# Fitting an antibody Fv to a Pseudomonas EAL domain

The most distinctive residue at this site was a loop tryptophan, offering a broad aromatic face and a ring NH for hydrogen bonding. It belonged to the target, an EAL domain-containing protein from Pseudomonas aeruginosa. Every structure and outcome here came from computational prediction, with nothing measured at the bench.

Target sequence: MSAFRPDGWTTPELAQAVERGQLELHYQPVVDLRSGGIVGAEALLRWRHPTLGLLPPGQFLPVVESSGLMPEIGAWVLGEACRQMRDWRMLAWRPFRLAVNVSASQVGPDFDGWVKGVLADAELPAEYLEIELTESVAFGDPAIFPALDALRQIGVRFAADDFGTGYSCLQHLKCCPISTLKIDQSFVAGLANDRRDQTIVQGSFAGGGGILR

Starting Fv: VH: DVQLQESGPSLVKPSQTLSLTCSVTGDSIKSLFWSWIRKFPGNRLEYMGYVAFFGITNYNPSLKSRISITRDTSKNQYYLDLNSVTTEDTATYYCANDPMEYWGQGTLVTVSA VL: DIVLTQSPATLSVTPGNSVSLSCRASQSVKKYLHWYQQKSHESPRLLIKAASELVSGIPSRFSGSGSGTDFTLSINSVETEDFGMYFCQQSLSPHYTFGGGTKLEIK

Backbone model:
């Protein structure tokens, strides 16, 4: 056990969080600005630590990545999100997209087979799932495009998260099957002080479900 | 099974606010969507709007300036307020869940002087 | 906004015969189209969801078909308890809309 624990928890505790039932998902609604209606939700990982309480992902996700834990935790996240969407009784009633964050370490040669398996196990139609990738993941390695396109063809949607933080090229957007761009919260927080920031935010919400042009 | 029941006045004067309560049992109103619908004389149905998780609302654009849908999760009730009513607001008012499989029995509200 | 047009407005039928009711949307609603029955002094009753899915507890003589803009509710061998109003409703848009209804009455 490491003696150094700057956040009050240890890497072994995190490694056992799935097995001990300490992970949970919280959901943030997504609202269409034109209609004002809810059109989806984003699944946000939380760790309910036995002594430290509810921990947000920013406090432990970097260790998940650096410790090689993301395949197990990410699989649990996607599986749990898909099961929750199935249980919400909204299937076949209204368009609704459940967004799930996926890291670079989860996008490998079997990515499309893995996602299809999770959808099948949850009995969830692919059209209800949106996978969020960082801009660097989505546009960094064209070798993943065939797997993303295979999933898109069965109805899965993809969004590029953190757009506007310095990695952008319209040429990359044209060849990538990303249908939605998501703006970083720090960029949105500056909106009141900059007319250029306001224009970008409006474009993102208005272009929901499509590639920005 | 979810059960919904409307309550409130059956008669409202023009220019006043129509206020109705929907009491819900068998499910929590904290999650999902909870709707108001009305049926006019002549059998025309109009969706009025919903209140959903986090208290987020969406209203029929034709009513947007006059309607408010609110909730009290501690009482498991949600409410309709329709301002500045006229005789054209005379209708049977329903509350319903979403998917709209469970409806209240409906309450007739007459707007007249 | 998505307008739903139901036809005919009134349909007279002898019990035992079969009928079809039409609902046409002003734009595609995919399969997000639902059918309700409302009898006198009762609340609407959901019959069919997602164009063709029969709701649990609804008699199998009811069926739905269609996608996009053109939808049909069929009642095979109408029974006396089937008389009343029938409405279609779309849920593609968060602002739900209803059709004008078809009155099914005894001939």
């Amino acid at each position: 056990m490491s003696a150094f624990r700057p956040d009050g928890w240890t890497t072994p505790e995190l490694a056992q969080a799935v097995e001990r039932g300490q992970l949970e998902l919280h959901y943030q609604p997504v609202v269409d600005l034109r209609s004002g209606g809810i059109v989806g939700a984003e699944a946000l990982l939380r760790w309910r630590h036995p002594t430290l309480g509810l921990l947000p992902p920013g406090q432990f996700l970097p260790v998940v990545e650096s410790s090689g834990l993301m395949p197990e935790i990410g699989a649990w996240v996607l599986g749990e999100a898909c099961r929750q969407m199935r249980d919400w009784r909204m299937l076949a009633w209204r368009p609704f997209r459940l967004a799930v964050n996926v890291s670079a370490s989860q996008v490998g040669p079997d990515f499309d087979g893995w996602v299809k398996g999770v959808l099948a196990d949850a009995e969830l139609p692919a059209e209800y799932l949106e996978i969020e990738l960082t801009e660097s993941v989505a546009f960094g390695d064209p070798a993943i495009f065939p797997a993303l396109d295979a999933l898109r063809q069965i109805g899965v949607r993809f969004a590029a998260d953190d757009f506007g933080t310095g990695y952008s090229c319209l040429q990359h957007l044209k060849c990538c099957p990303i249908s939605t761009l998501k703006i970083d919260q720090s960029f949105v927080a500056g909106l009141a002080n900059d007319r250029r920031d306001q224009t970008i935010v409006q474009g993102s919400f208005a272009g929901g479900g499509g590639i920005l042009r | 099974d979810v059960q919904l029941q409307e309550s409130g006045p059956s008669l409202v004067k023009p220019s006043q606010t129509l206020s109705l309560t929907c009491s819900v049992t068998g499910d929590s109103i904290k999650s999902l969507f909870w709707s108001w619908i009305r049926k006019f004389p002549g059998n025309r149905l109009e969706y009025m709007g919903y209140v959903a998780f986090f208290g987020i609302t969406n209203y029929n654009p034709s009513l947007k300036s006059r309607i408010s849908i609110t909730r009290d999760t501690s009482k498991n009730q949600y409410y309709l307020d329709l301002n500045s009513v006229t005789t054209e607001d005379t209708a049977t008012y329903y509350c319903a869940n979403d998917p709209m499989e469970y409806w209240g029995q409906g309450t007739l509200v007459t707007v007249s002087a | 906004d998505i307008v739903l047009t139901q036809s005919p407005a009134t349909l007279s039928v002898t019990p035992g015969n079969s009928v079809s009711l039409s609902c046409r949307a002003s734009q595609s609603v995919k399969k997000y189209l639902h059918w309700y029955q409302q009898k006198s002094h009762e609340s609407p009753r959901l019959l069919i969801k997602a164009a063709s899915e029969l709701v649990s507890g609804i008699p199998s003589r009811f069926s739905g078909s269609g996608s996009g803009t053109d939808f049909t509710l069929s009642i095979n061998s109408v029974e006396t308890e089937d008389f009343g109003m029938y409405f279609c409703q779309q849920s593609l848009s968060p602002h739900y809309t209803f059709g004008g209804g078809t009155k099914l009455e005894i001939k």

Numbering is sequential along each chain, and residues marked heavy or light are the antibody's. That tryptophan, target W93, initially sat between heavy CDR-H3 and the light chain, while CDR-H2 lay against target P29 and S35 to I38.

## 1. Heavy A52D/D98Q and light Y32W

This combination was predicted to improve affinity over the starting design. In CDR-H2, heavy D52 rested against target I38, which alanine had only grazed. In CDR-H3, heavy Q98 gave up the aspartate's salt bridge to target R94, but kept a hydrogen bond to W93 and packed against it. Light W32 in CDR-L1 covered target A92 to P95, as tyrosine had, with a larger ring that plausibly suited this loop.

Heavy F53 also shifted from target P29 and I38 toward W88 and M90. No single mutation could be credited, and all three were carried forward.

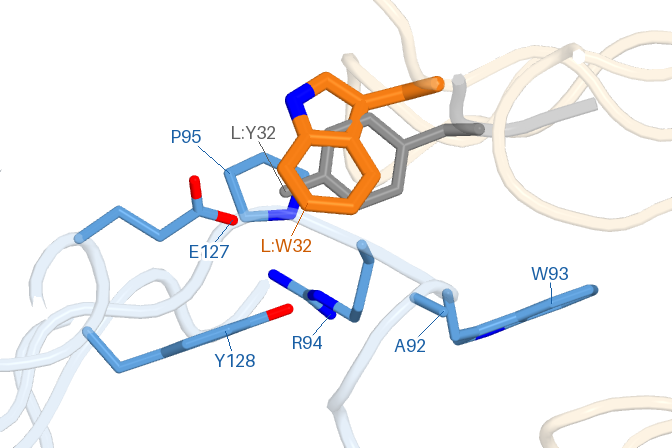
Light Y32W beside target A92 to P95, E127 and Y128, with the old side chain gray, the new one orange and target residues blue. The close-ups each come from a single predicted structure, whose polar contacts are dashed; the text follows the consensus of the predictions, so the two can differ.

## 2. Heavy F33I/T57P

The binding outlook for heavy F33I/T57P was likely positive, and both were kept. Heavy F33 in CDR-H1 had leaned on target I38 and M90, which the smaller isoleucine only brushed. Heavy position 57 in CDR-H2 stayed marginal to target G36.

The gains appeared nearby: heavy Y50 and F53 packed against target I38, and Y50 recovered a hydrogen bond to its backbone, although heavy D27 lost its salt bridge to target R89. Removing bulk may have let CDR-H2 settle, or proline may have stiffened it.

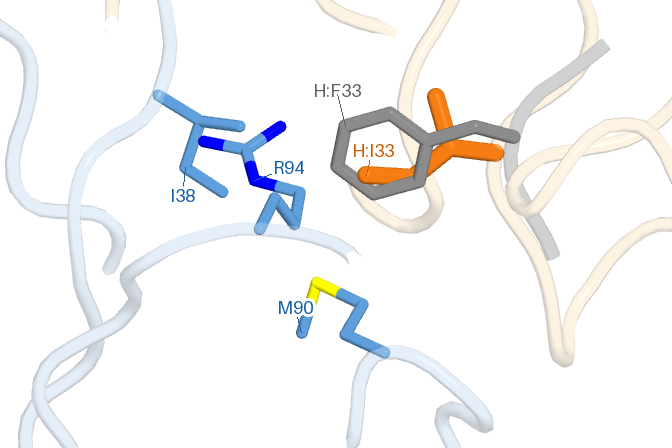
Heavy F33I with target I38, M90 and R94.

## 3. Heavy F53V and light S93P

Compared with the best design so far, this mutant was predicted to bind much more loosely and was dropped. Heavy F53 had spanned a hydrophobic patch of target I38, W88, M90 and F96, while light S93 in CDR-L3 had no consistent contact. The mutant could not be placed reliably. Valine was probably too short for the patch, though proline could also have distorted CDR-L3.

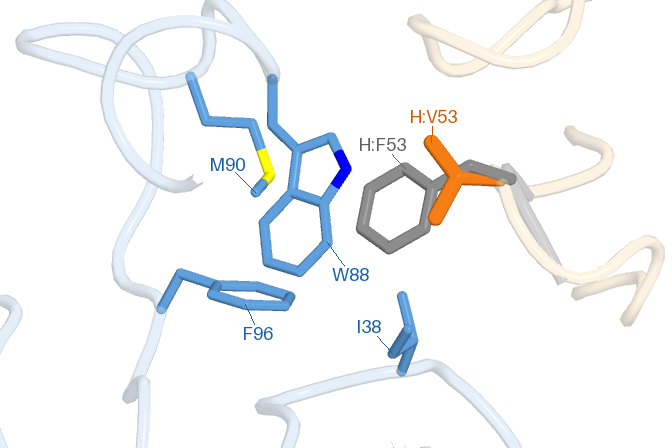
Heavy F53V laid onto the earlier design's pose, with target I38, W88, M90 and F96.

## 4. Heavy S31V/Q98N and light Y96W

This set was likely very detrimental to binding and was discarded. By now, heavy Q98 and light Y96 in CDR-L3 each hydrogen-bonded to target R94. Both replacements still touched target W93 but lost those bonds, plausibly because asparagine was shorter and tryptophan lacked the hydroxyl. Heavy V31 in CDR-H1 only skimmed target D87 and W88, much like serine, and the returning salt bridge from heavy D27 to target R89 did not compensate.

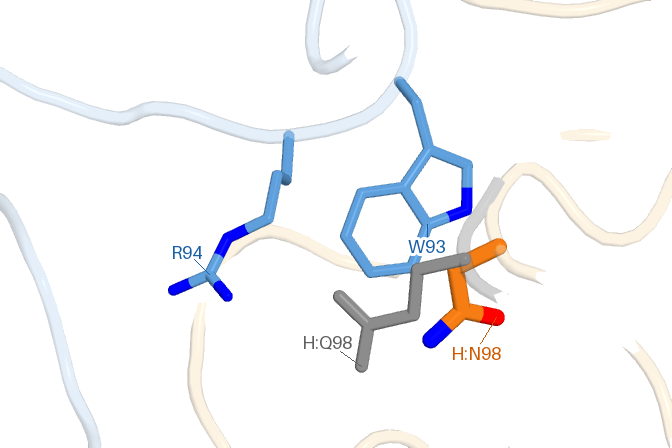
Heavy Q98N with target W93 and R94.

## 5. Light W32Y/L92E

Light W32Y/L92E was predicted to weaken affinity, so neither was kept. Going back to tyrosine preserved contact with target W93 to P95 but lost A92 and E127. Light position 92 in CDR-L3 hardly met target P95 either way. This suggested that the larger ring's reach mattered, although the added charge could have contributed.

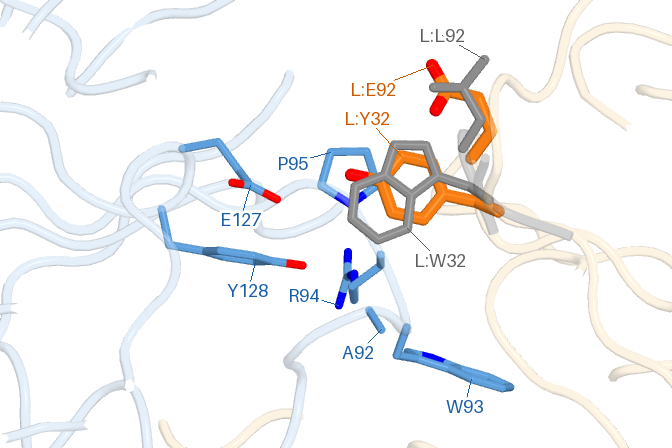
Light W32Y/L92E with target A92 to P95, E127 and Y128.

## 6. Heavy F53L and light L92F/Y96H

The predicted binding outlook here was strongly negative, and the mutant was set aside. Heavy L53 retained only target W88 from the phenylalanine's patch, and heavy Y50 came away from target I38. Light H96 stayed against target W93 but lacked tyrosine's hydrogen bond to R94. Light F92 made firmer contact with target P95, evidently too little to offset the losses. As with valine, a smaller aliphatic side chain seemed a poor substitute at heavy 53.

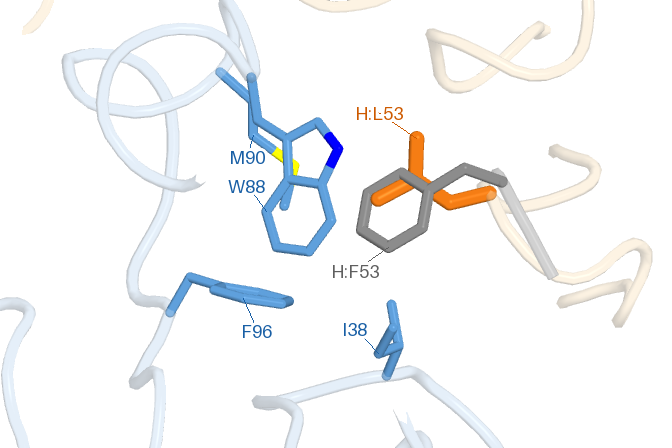
Heavy F53L with target I38, W88, M90 and F96.

## 7. Heavy P57L/P99L and light W32Q

Against the best design so far, these mutations gave much looser predicted binding and were rejected. Heavy P57 had been peripheral, but heavy P99 in CDR-H3 had contacted target R89 and W93, hydrogen-bonding to W93 through its backbone. Light W32 had covered the same target loop. No dependable complex emerged, so I can only infer that losing the aromatic surface, proline's rigidity or both was costly.

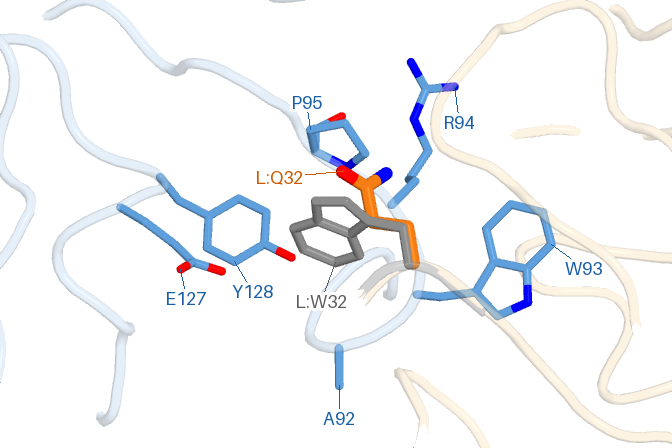
Light W32Q laid onto the earlier design's pose, with target A92 to P95, E127 and Y128.

## 8. Heavy Q98M and light H34L/K49V

This trio was expected to be very harmful to binding and was not retained. Heavy M98 still lay against target W93 but could not replace glutamine's hydrogen bond to R94. In CDR-L1, light H34 had packed against target W93 and bonded to its backbone, whereas leucine scarcely reached it. Framework residue light V49 kept lysine's contacts with target A92 and W93, but heavy M100 lost W93 and light A50 lost A92. The pocket apparently needed polar partners as well as hydrophobic walls.

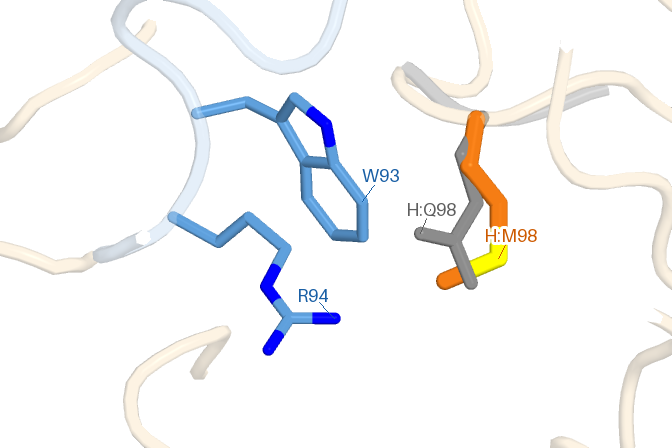
Heavy Q98M with target W93 and R94.

## 9. Light K30E

Light K30E was predicted to improve affinity and was carried forward. Neither side chain at this CDR-L1 position made a lasting target contact. Elsewhere, light K49 gained a hydrogen bond to the backbone of target L91. Reversing the charge might have suited a site containing target R89 and R94, but direct contacts did not explain the gain.

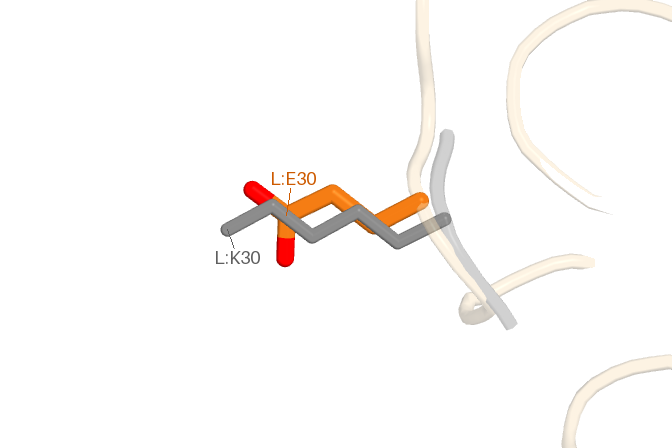
Light K30E, with no target residue close enough to be drawn.

## 10. Heavy Y50R and light S91R

The modelled binding outlook for this pair was sharply negative, and it was abandoned. Heavy Y50 in CDR-H2 had hydrogen-bonded to the backbone of target I38. Light S91 in CDR-L3 had done likewise with target W93 while fitting against R94. The mutant's placement was too uncertain to read, but long cationic side chains probably crowded these spots and may have repelled target R94.

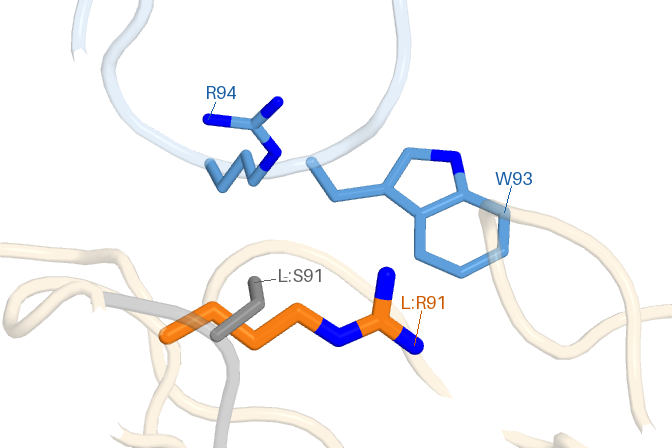
Light S91R with target W93 and R94.

## 11. Heavy D52N/N97D and light H34S

Relative to the best design so far, this mutant was computed to bind far more loosely and was left behind. Heavy D52 had contacted target I38, heavy N97 in CDR-H3 had grazed target R89, and light H34 had helped hold target W93. With no trustworthy pose, the cause stayed open. Serine may have been too small to replace histidine, though two charges also changed.

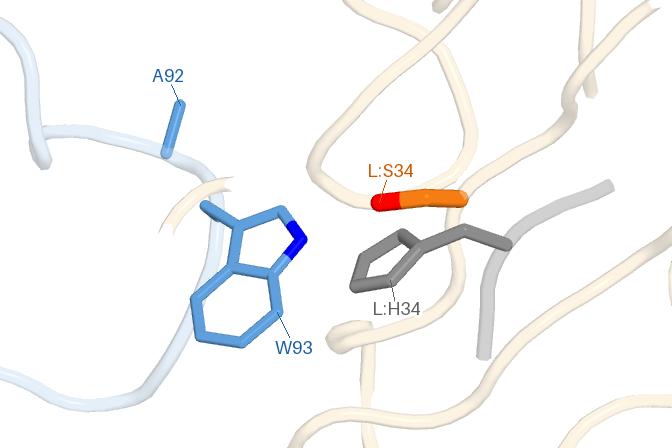
Light H34S with target A92 and W93.

## 12. Heavy F54L/I56F

Heavy F54L/I56F was likely very damaging to binding, and both mutations were dropped. Heavy F54 in CDR-H2 had spread across target Y27, Q28, P29, I38 and A41, whereas leucine kept only P29. Heavy F56 also met target P29 less closely than isoleucine had. Moving the aromatic ring along the loop apparently could not reproduce its fit against the strands.

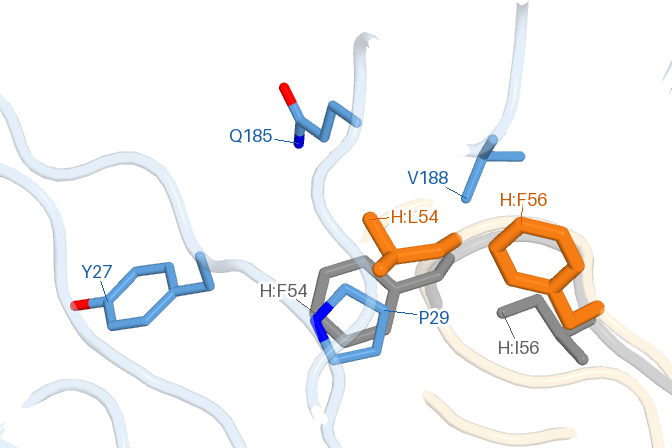
Heavy F54L/I56F with target Y27, P29, Q185 and V188, the old binder laid onto the new pose.

## 13. Light S91T

Light S91T was predicted to leave affinity about as it was, so serine stayed. Threonine preserved the contact with target W93 and the hydrogen bond to its backbone, presumably through the shared hydroxyl. Contact with target R94 faded, as did light K49's with target W93 and light P94's with target G37, at no evident net cost.

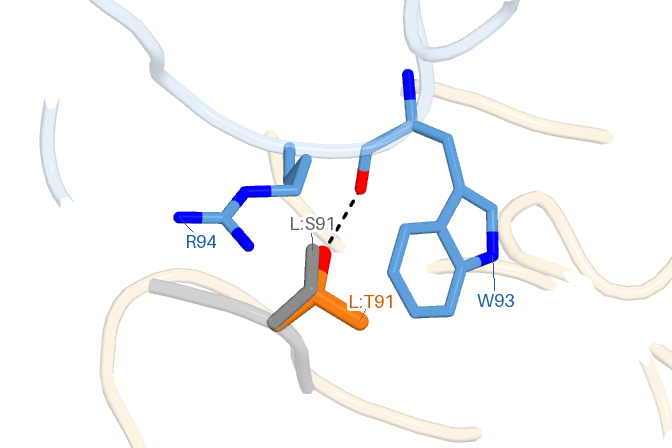
Light S91T with target W93 and R94.

## 14. Heavy P57S/P99M and light P94N

The expected binding outlook was strongly negative, and these mutations were not adopted. In CDR-L3, light N94 traded proline's contact with target S35 for hydrogen bonds to target R94 and the I38 backbone. Heavy S57 drifted from target G36. Heavy M99 still touched target W93 but lost the backbone hydrogen bond.

Heavy Q98 also left target W93 and R94 for the W88 backbone, and target R89 switched its salt bridge from heavy E101 to heavy D27. New hydrogen bonds seemingly could not repay a rearranged CDR-H3.

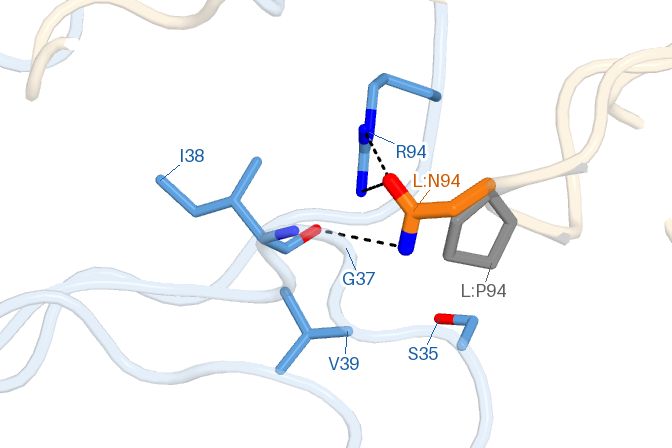
Light P94N with target S35, G37, I38, V39 and R94.

## What this target wants

The overall best was mutant 9, carrying heavy F33I/A52D/T57P/D98Q and light K30E/Y32W. It had a confidently modelled interface and was predicted to bind far better than the start.

Final Fv: VH: DVQLQESGPSLVKPSQTLSLTCSVTGDSIKSLIWSWIRKFPGNRLEYMGYVDFFGIPNYNPSLKSRISITRDTSKNQYYLDLNSVTTEDTATYYCANQPMEYWGQGTLVTVSA VL: DIVLTQSPATLSVTPGNSVSLSCRASQSVEKWLHWYQQKSHESPRLLIKAASELVSGIPSRFSGSGSGTDFTLSINSVETEDFGMYFCQQSLSPHYTFGGGTKLEIK

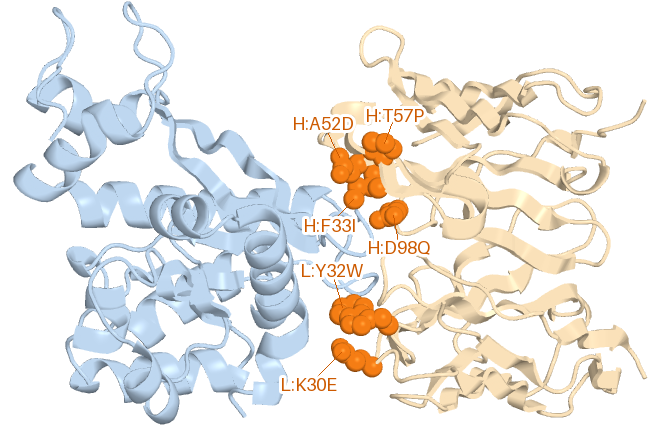
The whole final complex, with the target pale blue, the binder pale orange and side chains that differ from the start as orange spheres.

The predictions favored enclosing target W93 with both shape and polarity: a broad ring at light 32, histidine at light 34, a small hydroxyl side chain at light 91, and proline at heavy 99. Neighboring target R94 was well served by neutral hydrogen-bonding partners, heavy Q98 and light Y96.

They also favored aromatics in CDR-H2, with heavy Y50 at target I38, heavy F53 on the W88/M90/F96 patch, and heavy F54 across the strands around P29. Beside these, isoleucine sufficed at heavy 33, and away from the contact surface, glutamate was preferred to lysine at light 30.

The changes to avoid, by these predictions, were shrinking those aromatics, removing the polar partners of target W93 and R94, replacing heavy P99, and putting arginine at heavy 50 or light 91. Each was tested alongside other mutations, so the individual preferences remain inferences.